Student: The target is a bacterial MOSC domain-containing protein: MNGIVKDILLAEKAGNALFSQHTAELHAGKGIVGDRYYLSQGTFSQTLKELPDFEVTLIEQEQIDKFNSTTGLTYSGADFRRNLVTKNININELVGKDFFVGKVKLRGIRLCEPCAHLSAMIGVQVLEHMVHKAGLRAQIIVGGEIHISDLITG

The starting minibinder is: GNLERALAILSALEEKYGGNEEFAAFFESIIKLMKHRDNDDDFDFAWFRDQLADFNDAAPGIPFDLDALFEADYDFDSEAFREFYEEFRQ

Folding the sequences together gives this model.
Amino acid sequence: MNGIVKDILLAEKAGNALFSQHTAELHAGKGIVGDRYYLSQGTFSQTLKELPDFEVTLIEQEQIDKFNSTTGLTYSGADFRRNLVTKNININELVGKDFFVGKVKLRGIRLCEPCAHLSAMIGVQVLEHMVHKAGLRAQIIVGGEIHISDLITG
Amino acid sequence: GNLERALAILSALEEKYGGNEEFAAFFESIIKLMKHRDNDDDFDFAWFRDQLADFNDAAPGIPFDLDALFEADYDFDSEAFREFYEEFRQ
Repeated sequence: MNGIVKDILLAEKAGNALFSQHTAELHAGKGIVGDRYYLSQGTFSQTLKELPDFEVTLIEQEQIDKFNSTTGLTYSGADFRRNLVTKNININELVGKDFFVGKVKLRGIRLCEPCAHLSAMIGVQVLEHMVHKAGLRAQIIVGGEIHISDLITG
Repeated sequence: GNLERALAILSALEEKYGGNEEFAAFFESIIKLMKHRDNDDDFDFAWFRDQLADFNDAAPGIPFDLDALFEADYDFDSEAFREFYEEFRQ
């Protein structure tokens, strides 16, 4: 079963809420055009901008749903501040592997973990449900345009 | 090692931002998370860098200078740092 892109979420600046977009342009070595982490965004360190694992982040809708069901909260991919919300794919298995979103080629680098900022707001014990389930950081190997409903294969 | 460097960075941030409520909440949380993840030989510094980057993304009113923090030399032998380190370990 192939995965699909359920949502594409960007923020132009740090601190902005992420907004849904039907399409996005991914540039290898730079990130997502219009996203706060894209190389031309000036709020983050040069060292972090050059790290491949700050280019794209993904999270499974299924893990968000489990979190909400367990905690009684109504969090979204935007609340976790991830770029791509996926369905029907185990993104944890993509660590260290190349995979495709439409025609774009990504490489899974390492898992996203729950962050201390979120822990301060809702409690460490609540976030234990998301350990190793809070997303994937990926590098863009071959860039291009992606769309909601693109297949995720790999 | 990596844990000592992470704690030195946090000590420097606390000196600069310790009076800010949002930073103080983050500081308390990251210390708790670090204690759960503490492994003297294998502290995950990539995780630590991600934590600081994620805070800058979420709370832009306190812009950490990440280049300066990660490139700085820290005095791991200072009394202040050793006291902070020992408190963390206890």

Tutor: All structures and effects on binding here are computed rather than measured.

Student: What does phenylalanine in place of the binder's Gln51 do?

Tutor: Gln51 hydrogen-bonds to the backbone of target Pro114 and Ala116 and rests against Cys115. The replacement is disfavored by the calculation. The ring touches only Ala116 and cannot make those bonds, which probably explains the loss.

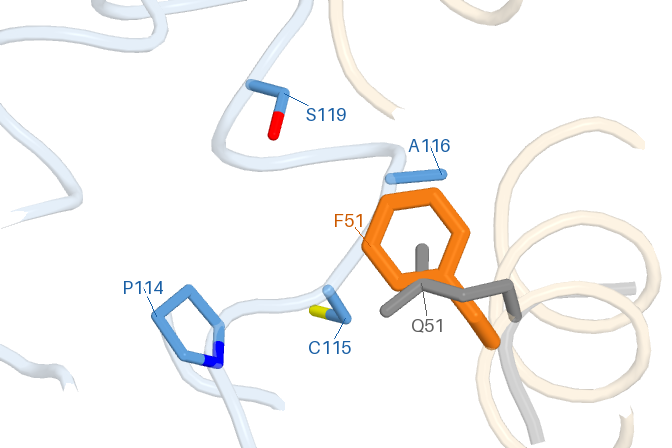
Phenylalanine (orange) in place of Gln51 (gray), with target Pro114, Cys115, Ala116 and Ser119 in blue. In every panel, a dashed line is a polar contact in that particular model; the text goes by what most predictions agree on, which may be fewer bonds.

Student: And leucine in place of Ile30?

Tutor: Ile30, in the binder's second helix, leans on target Ala116. Computed binding hardly moves, so the parent stays. Leucine makes the same contact, suggesting that either greasy shape fits.

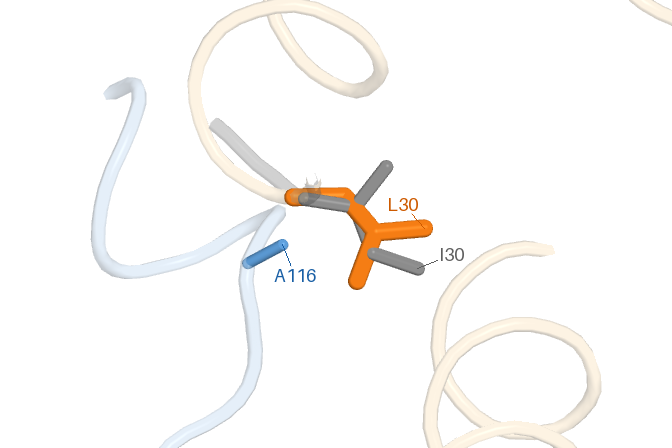
Leucine in place of Ile30, beside target Ala116.

Student: What about histidine in place of Phe55?

Tutor: Phe55, in the third helix, lies against target His117. This is predicted to be advantageous, and the variant becomes the parent. His55 has no lasting target contact, while binder Glu71 gains a hydrogen bond to target Thr47 and binder Glu22 leaves His117. The benefit may be indirect; the contacts do not settle it.

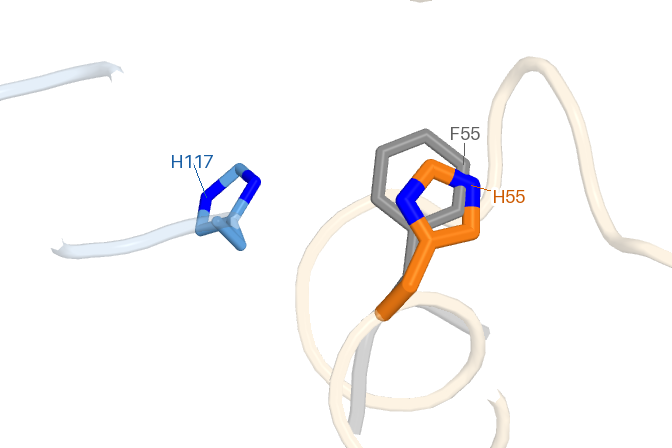
Histidine in place of Phe55, near target His117.

Student: Suppose we put alanine in place of Ser29 and methionine in place of Asn56?

Tutor: Ser29 touches target Ala116 and Ala120 and hydrogen-bonds to the latter's backbone; Asn56 only grazes target Ala14. The pair is predicted to be tolerated, without gain, and is not kept. Ala29 touches Ala116, Ser119 and Ala120, and Met56 remains peripheral. The serine's bond looks dispensable, though the replacements could offset each other.

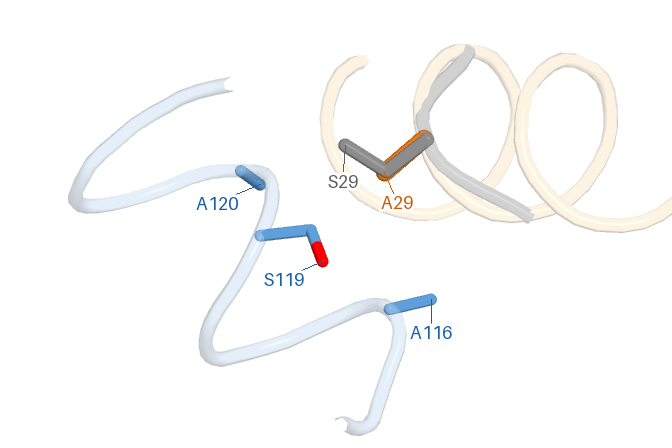
Alanine in place of Ser29, with target Ala116, Ser119 and Ala120.

Student: How does phenylalanine in place of Trp47 fare?

Tutor: Trp47, in the third helix, sits against target Glu113. Computed binding goes up, making this the new parent. Phenylalanine keeps that contact, while binder Leu33, Leu66 and Asp67 gain contacts with target Leu127, Ser45 and Gln46, respectively. Some others vanish, including Glu71's bond. Perhaps the smaller ring lets the helices settle differently.

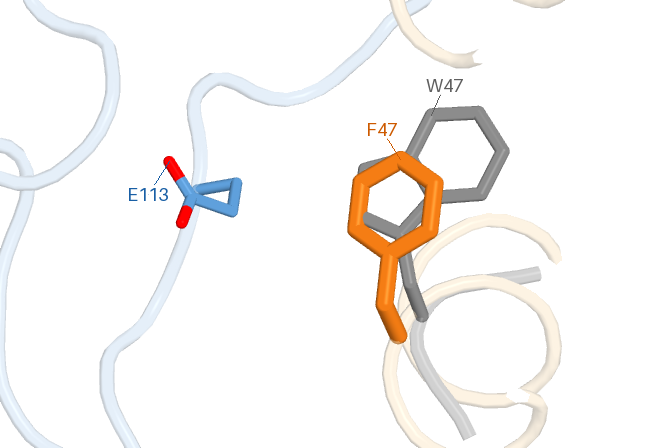
Phenylalanine in place of Trp47, beside target Glu113.

Student: What happens with histidine in place of Asp67?

Tutor: Asp67, in the fourth helix, hydrogen-bonds to target Ser45 and Thr47 and to the backbone of Gln46 and Thr47. The replacement is expected to hurt. Histidine retains only a bond to Thr47, and binder Leu66 loses Ser45. A compact carboxylate seems better suited to this cluster of hydroxyls and backbone amides.

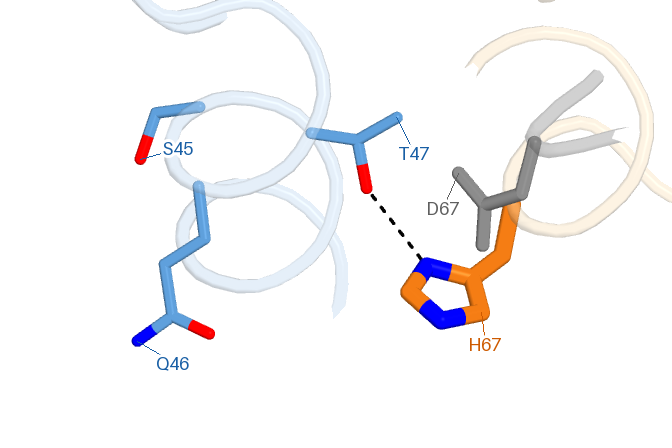
Histidine in place of Asp67, with target Ser45, Gln46 and Thr47.

Student: And aspartate in place of Ala46?

Tutor: Ala46 touches target Arg110. The calculation shows no real difference, and the parent stands. Aspartate adds a salt bridge to Arg110, but the cost of shedding water may cancel its benefit.

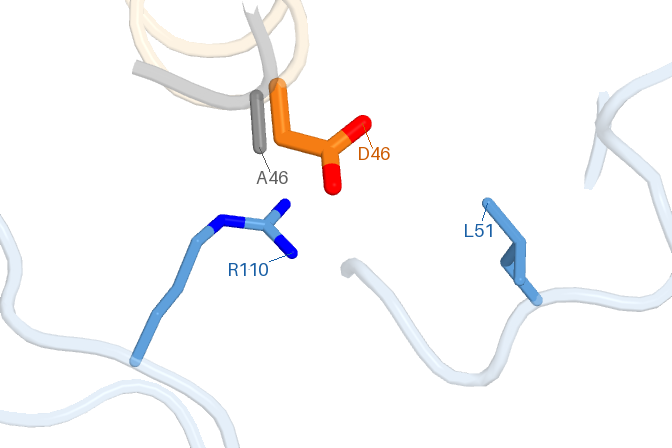
Aspartate in place of Ala46, with target Leu51 and Arg110.

Student: What about phenylalanine in place of Pro60?

Tutor: Pro60, in a binder loop, rests on target Ala14 and Gly15. Predicted binding stays level, so proline remains. The ring meets target His117 instead, apparently trading one contact for a comparable one.

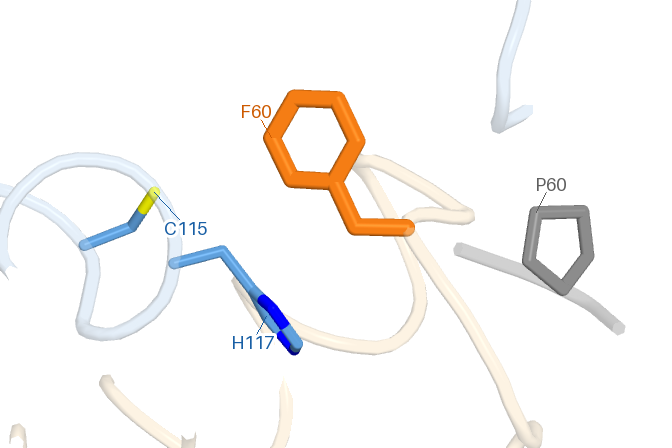
Phenylalanine in place of Pro60, with the old binder laid onto the new pose, near target Cys115 and His117.

Student: What if we combine methionine in place of Phe47 with phenylalanine in place of Asp57?

Tutor: Phe47 contacts target Glu113. Asp57, in the third helix, forms salt bridges with target Arg36 and Arg81, touches Tyr37, and bonds backbone to backbone with Gly15. Together the replacements are predicted to be damaging. Met47 still meets Glu113, and Phe57 keeps the Gly15 bond but loses the salt bridges. The missing charge is a plausible cause, though this variant cannot separate the replacements.

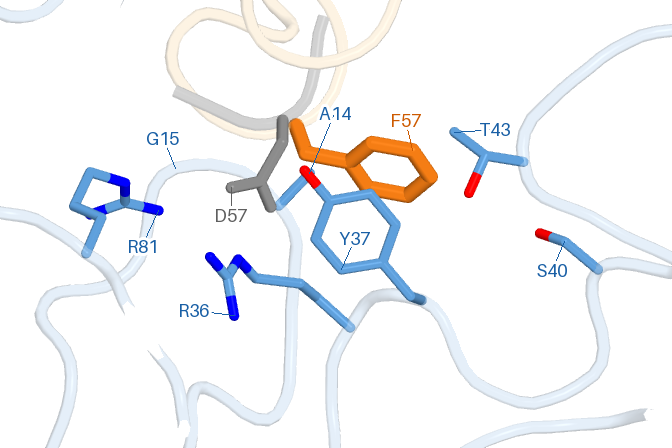
Phenylalanine in place of Asp57, with target residues including Gly15, Arg36, Tyr37 and Arg81.

Student: Does proline in place of Glu79 matter?

Tutor: Glu79, in the fifth helix, has no persistent contact with the target. The calculation is indifferent, and the parent is retained. Proline makes no steady contact either, as fits a position away from the interface.

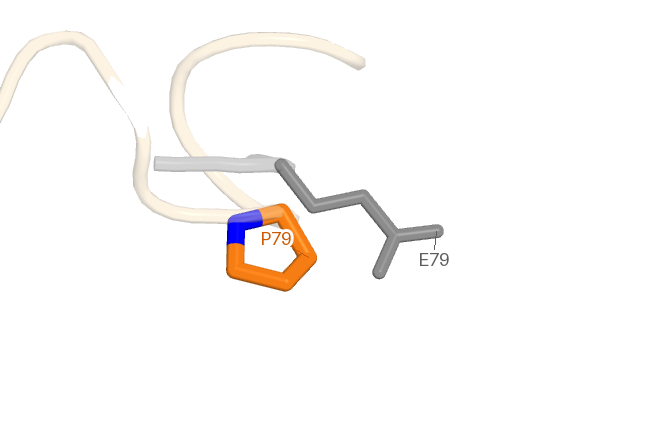
Proline in place of Glu79, with no target residue close enough to draw.

Student: And arginine in place of Phe47?

Tutor: The parent's ring lies against target Glu113. Arginine is predicted to be tolerated but no better, so it is dropped. It keeps the contact and forms a salt bridge with Glu113, while binder Arg37 loses its own bridge to that residue. One ion pair seems simply to displace another.

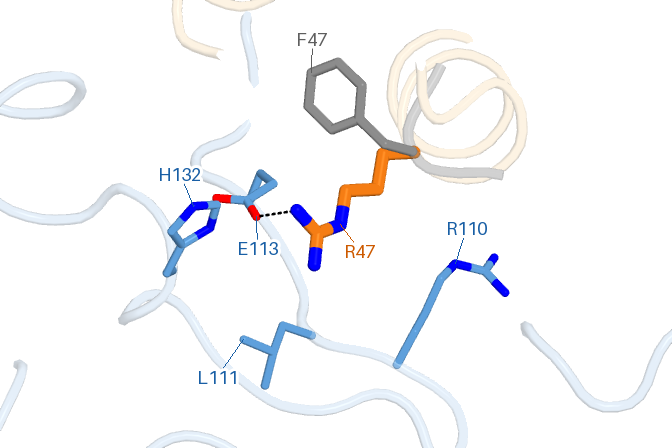
Arginine in place of Phe47, with target Arg110, Leu111, Glu113 and His132.

Student: How about glycine in place of Ala58?

Tutor: Ala58 touches target His117. Computed binding is essentially unchanged, and alanine stays. Glycine just brushes target Gly15 and His117, so the methyl group probably contributes little.

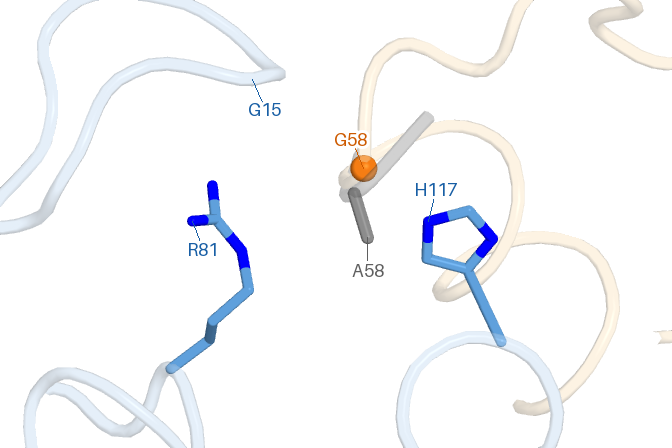
Glycine in place of Ala58, with target Gly15, Arg81 and His117.

Student: What does asparagine in place of Asp67 do?

Tutor: Asp67 holds the hydrogen-bond network with target Ser45, Gln46 and Thr47. Computed binding goes down. Like histidine, asparagine keeps only a bond to Thr47, and binder Leu66 again leaves Ser45. Since asparagine is nearly aspartate's size, the site likely wants the charged carboxylate, whose oxygens both accept hydrogen bonds.

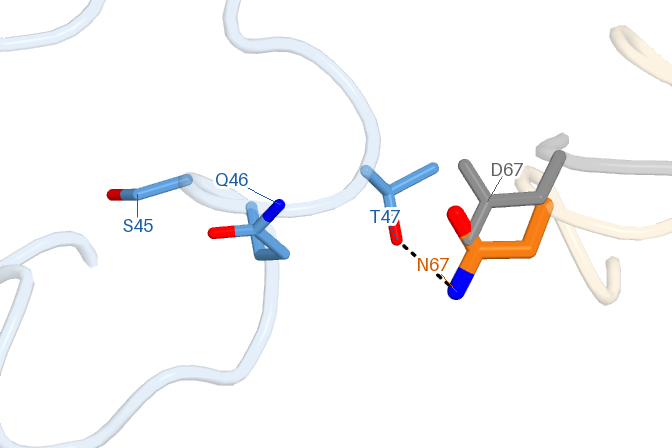
Asparagine in place of Asp67, with target Ser45, Gln46 and Thr47.

Student: And glutamate in place of Asp57?

Tutor: Asp57 pairs with target Arg36 and Arg81, alongside Gly15 and Tyr37. The calculation disfavors this variant. Glutamate preserves those contacts, but binder Leu66 and Asp67 lose part of their hold on the target's Ser45 to Thr47 stretch. The extra length may nudge the binder out of position, so charge alone appears insufficient.

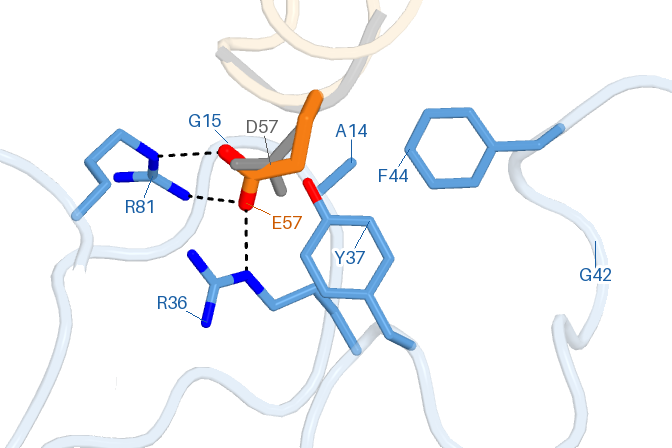
Glutamate in place of Asp57, with target residues including Gly15, Arg36, Tyr37 and Arg81.

Student: What about histidine in place of Arg37 together with glutamate in place of Asp54?

Tutor: Arg37, in the second helix, forms a salt bridge with target Glu113. Asp54, in the third, forms one with target Arg137 and touches Cys115. The pair is expected to help, and the variant becomes the parent. His37 rests against Glu113 and hydrogen-bonds to it, while Glu54 gives up Cys115 and bridges both Arg82 and Arg137. Its longer reach may matter, but neither replacement can be credited alone.

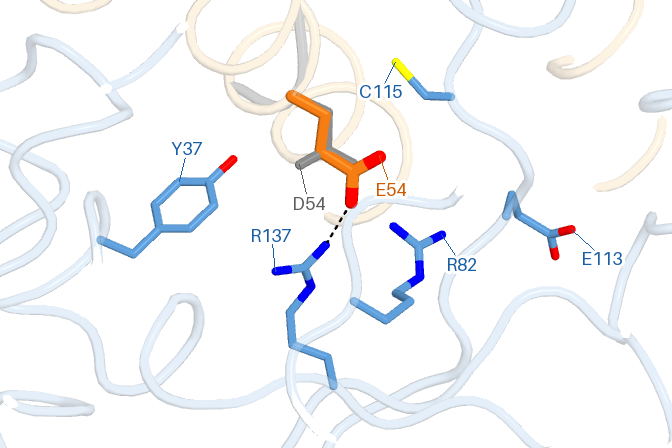
Glutamate in place of Asp54, with target Tyr37, Arg82, Glu113, Cys115 and Arg137.

Student: How does threonine in place of Asp57 fare?

Tutor: In this parent, Asp57 still bridges target Arg36 and Arg81, and its backbone bonds to Gly15 and Arg81. Threonine is predicted to be damaging. It keeps the Gly15 bond and touches target Tyr37 and Phe44, but no longer engages the arginines. New contacts elsewhere evidently do not repay that loss.

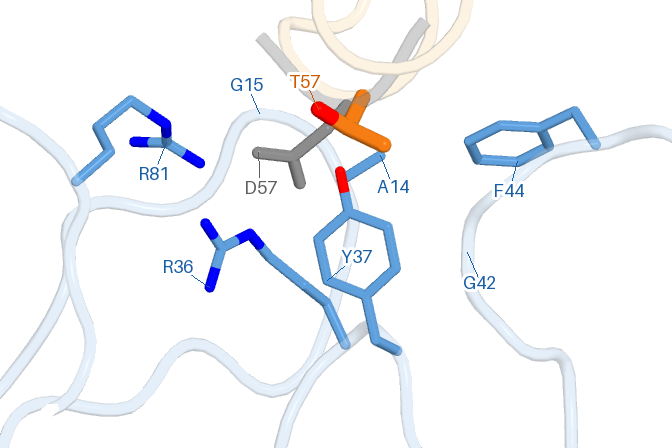
Threonine in place of Asp57, with target residues including Gly15, Arg36, Tyr37, Phe44 and Arg81.

Student: And glutamine in place of Asp57?

Tutor: The starting point is again aspartate paired with target Arg36 and Arg81. Computed binding falls sharply. Glutamine touches target Ala14 and Tyr37 and keeps the Gly15 bond, but loses the arginines. It probably combines glutamate's excess length with threonine's lack of charge.

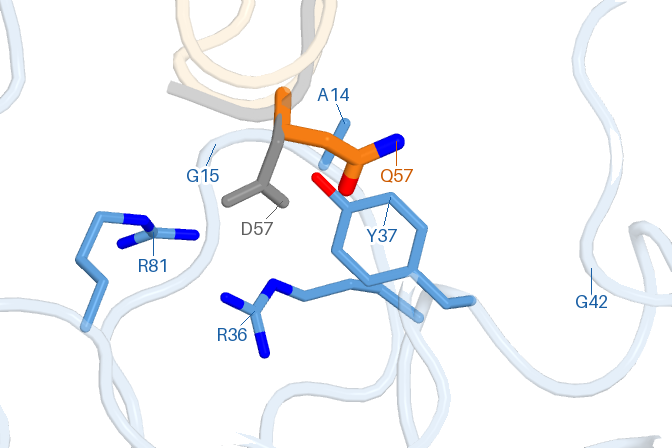
Glutamine in place of Asp57, with target residues including Ala14, Gly15, Arg36, Tyr37 and Arg81.

Student: Which design comes out best overall?

Tutor: The one with histidine in place of Arg37, phenylalanine in place of Trp47, glutamate in place of Asp54 and histidine in place of Phe55. The calculation favors it far above the start and models its interface confidently.

Its sequence is: GNLERALAILSALEEKYGGNEEFAAFFESIIKLMKHHDNDDDFDFAFFRDQLAEHNDAAPGIPFDLDALFEADYDFDSEAFREFYEEFRQ

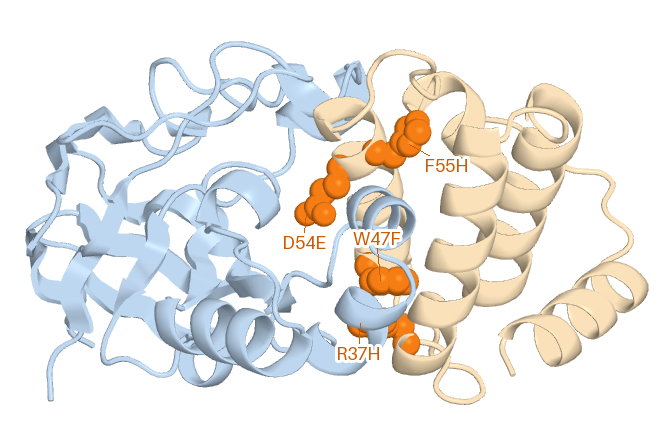
The whole final complex, with the target pale blue, the binder pale orange and side chains that differ from the start as orange spheres.

Student: So what does this target want from a binder?

Tutor: The predictions favor well-placed carboxylates: binder Asp57 at target Arg36 and Arg81, and binder Asp67 at target Ser45 to Thr47. In the best design, binder Asp50 and Glu54 also engage target Arg110, Arg137 and Arg82. Binder Gln51 supplies hydrogen bonds to the target backbone at Pro114 and Ala116, beside a nonpolar patch covered by binder Phe26, Ile30 and Leu33.

Near target Glu113, the calculation prefers phenylalanine to tryptophan at binder position 47, and favors His37 when accompanied by Glu54. At position 55 it prefers histidine to phenylalanine, for unclear reasons. Positions 30, 46, 58, 60 and 79 tolerate the replacements tried, and a new salt bridge does not by itself raise computed binding. The predictions argue against a bulky nonpolar ring at 51, removing the charge at 57 or 67, and lengthening the side chain at 57 even when its charge is kept.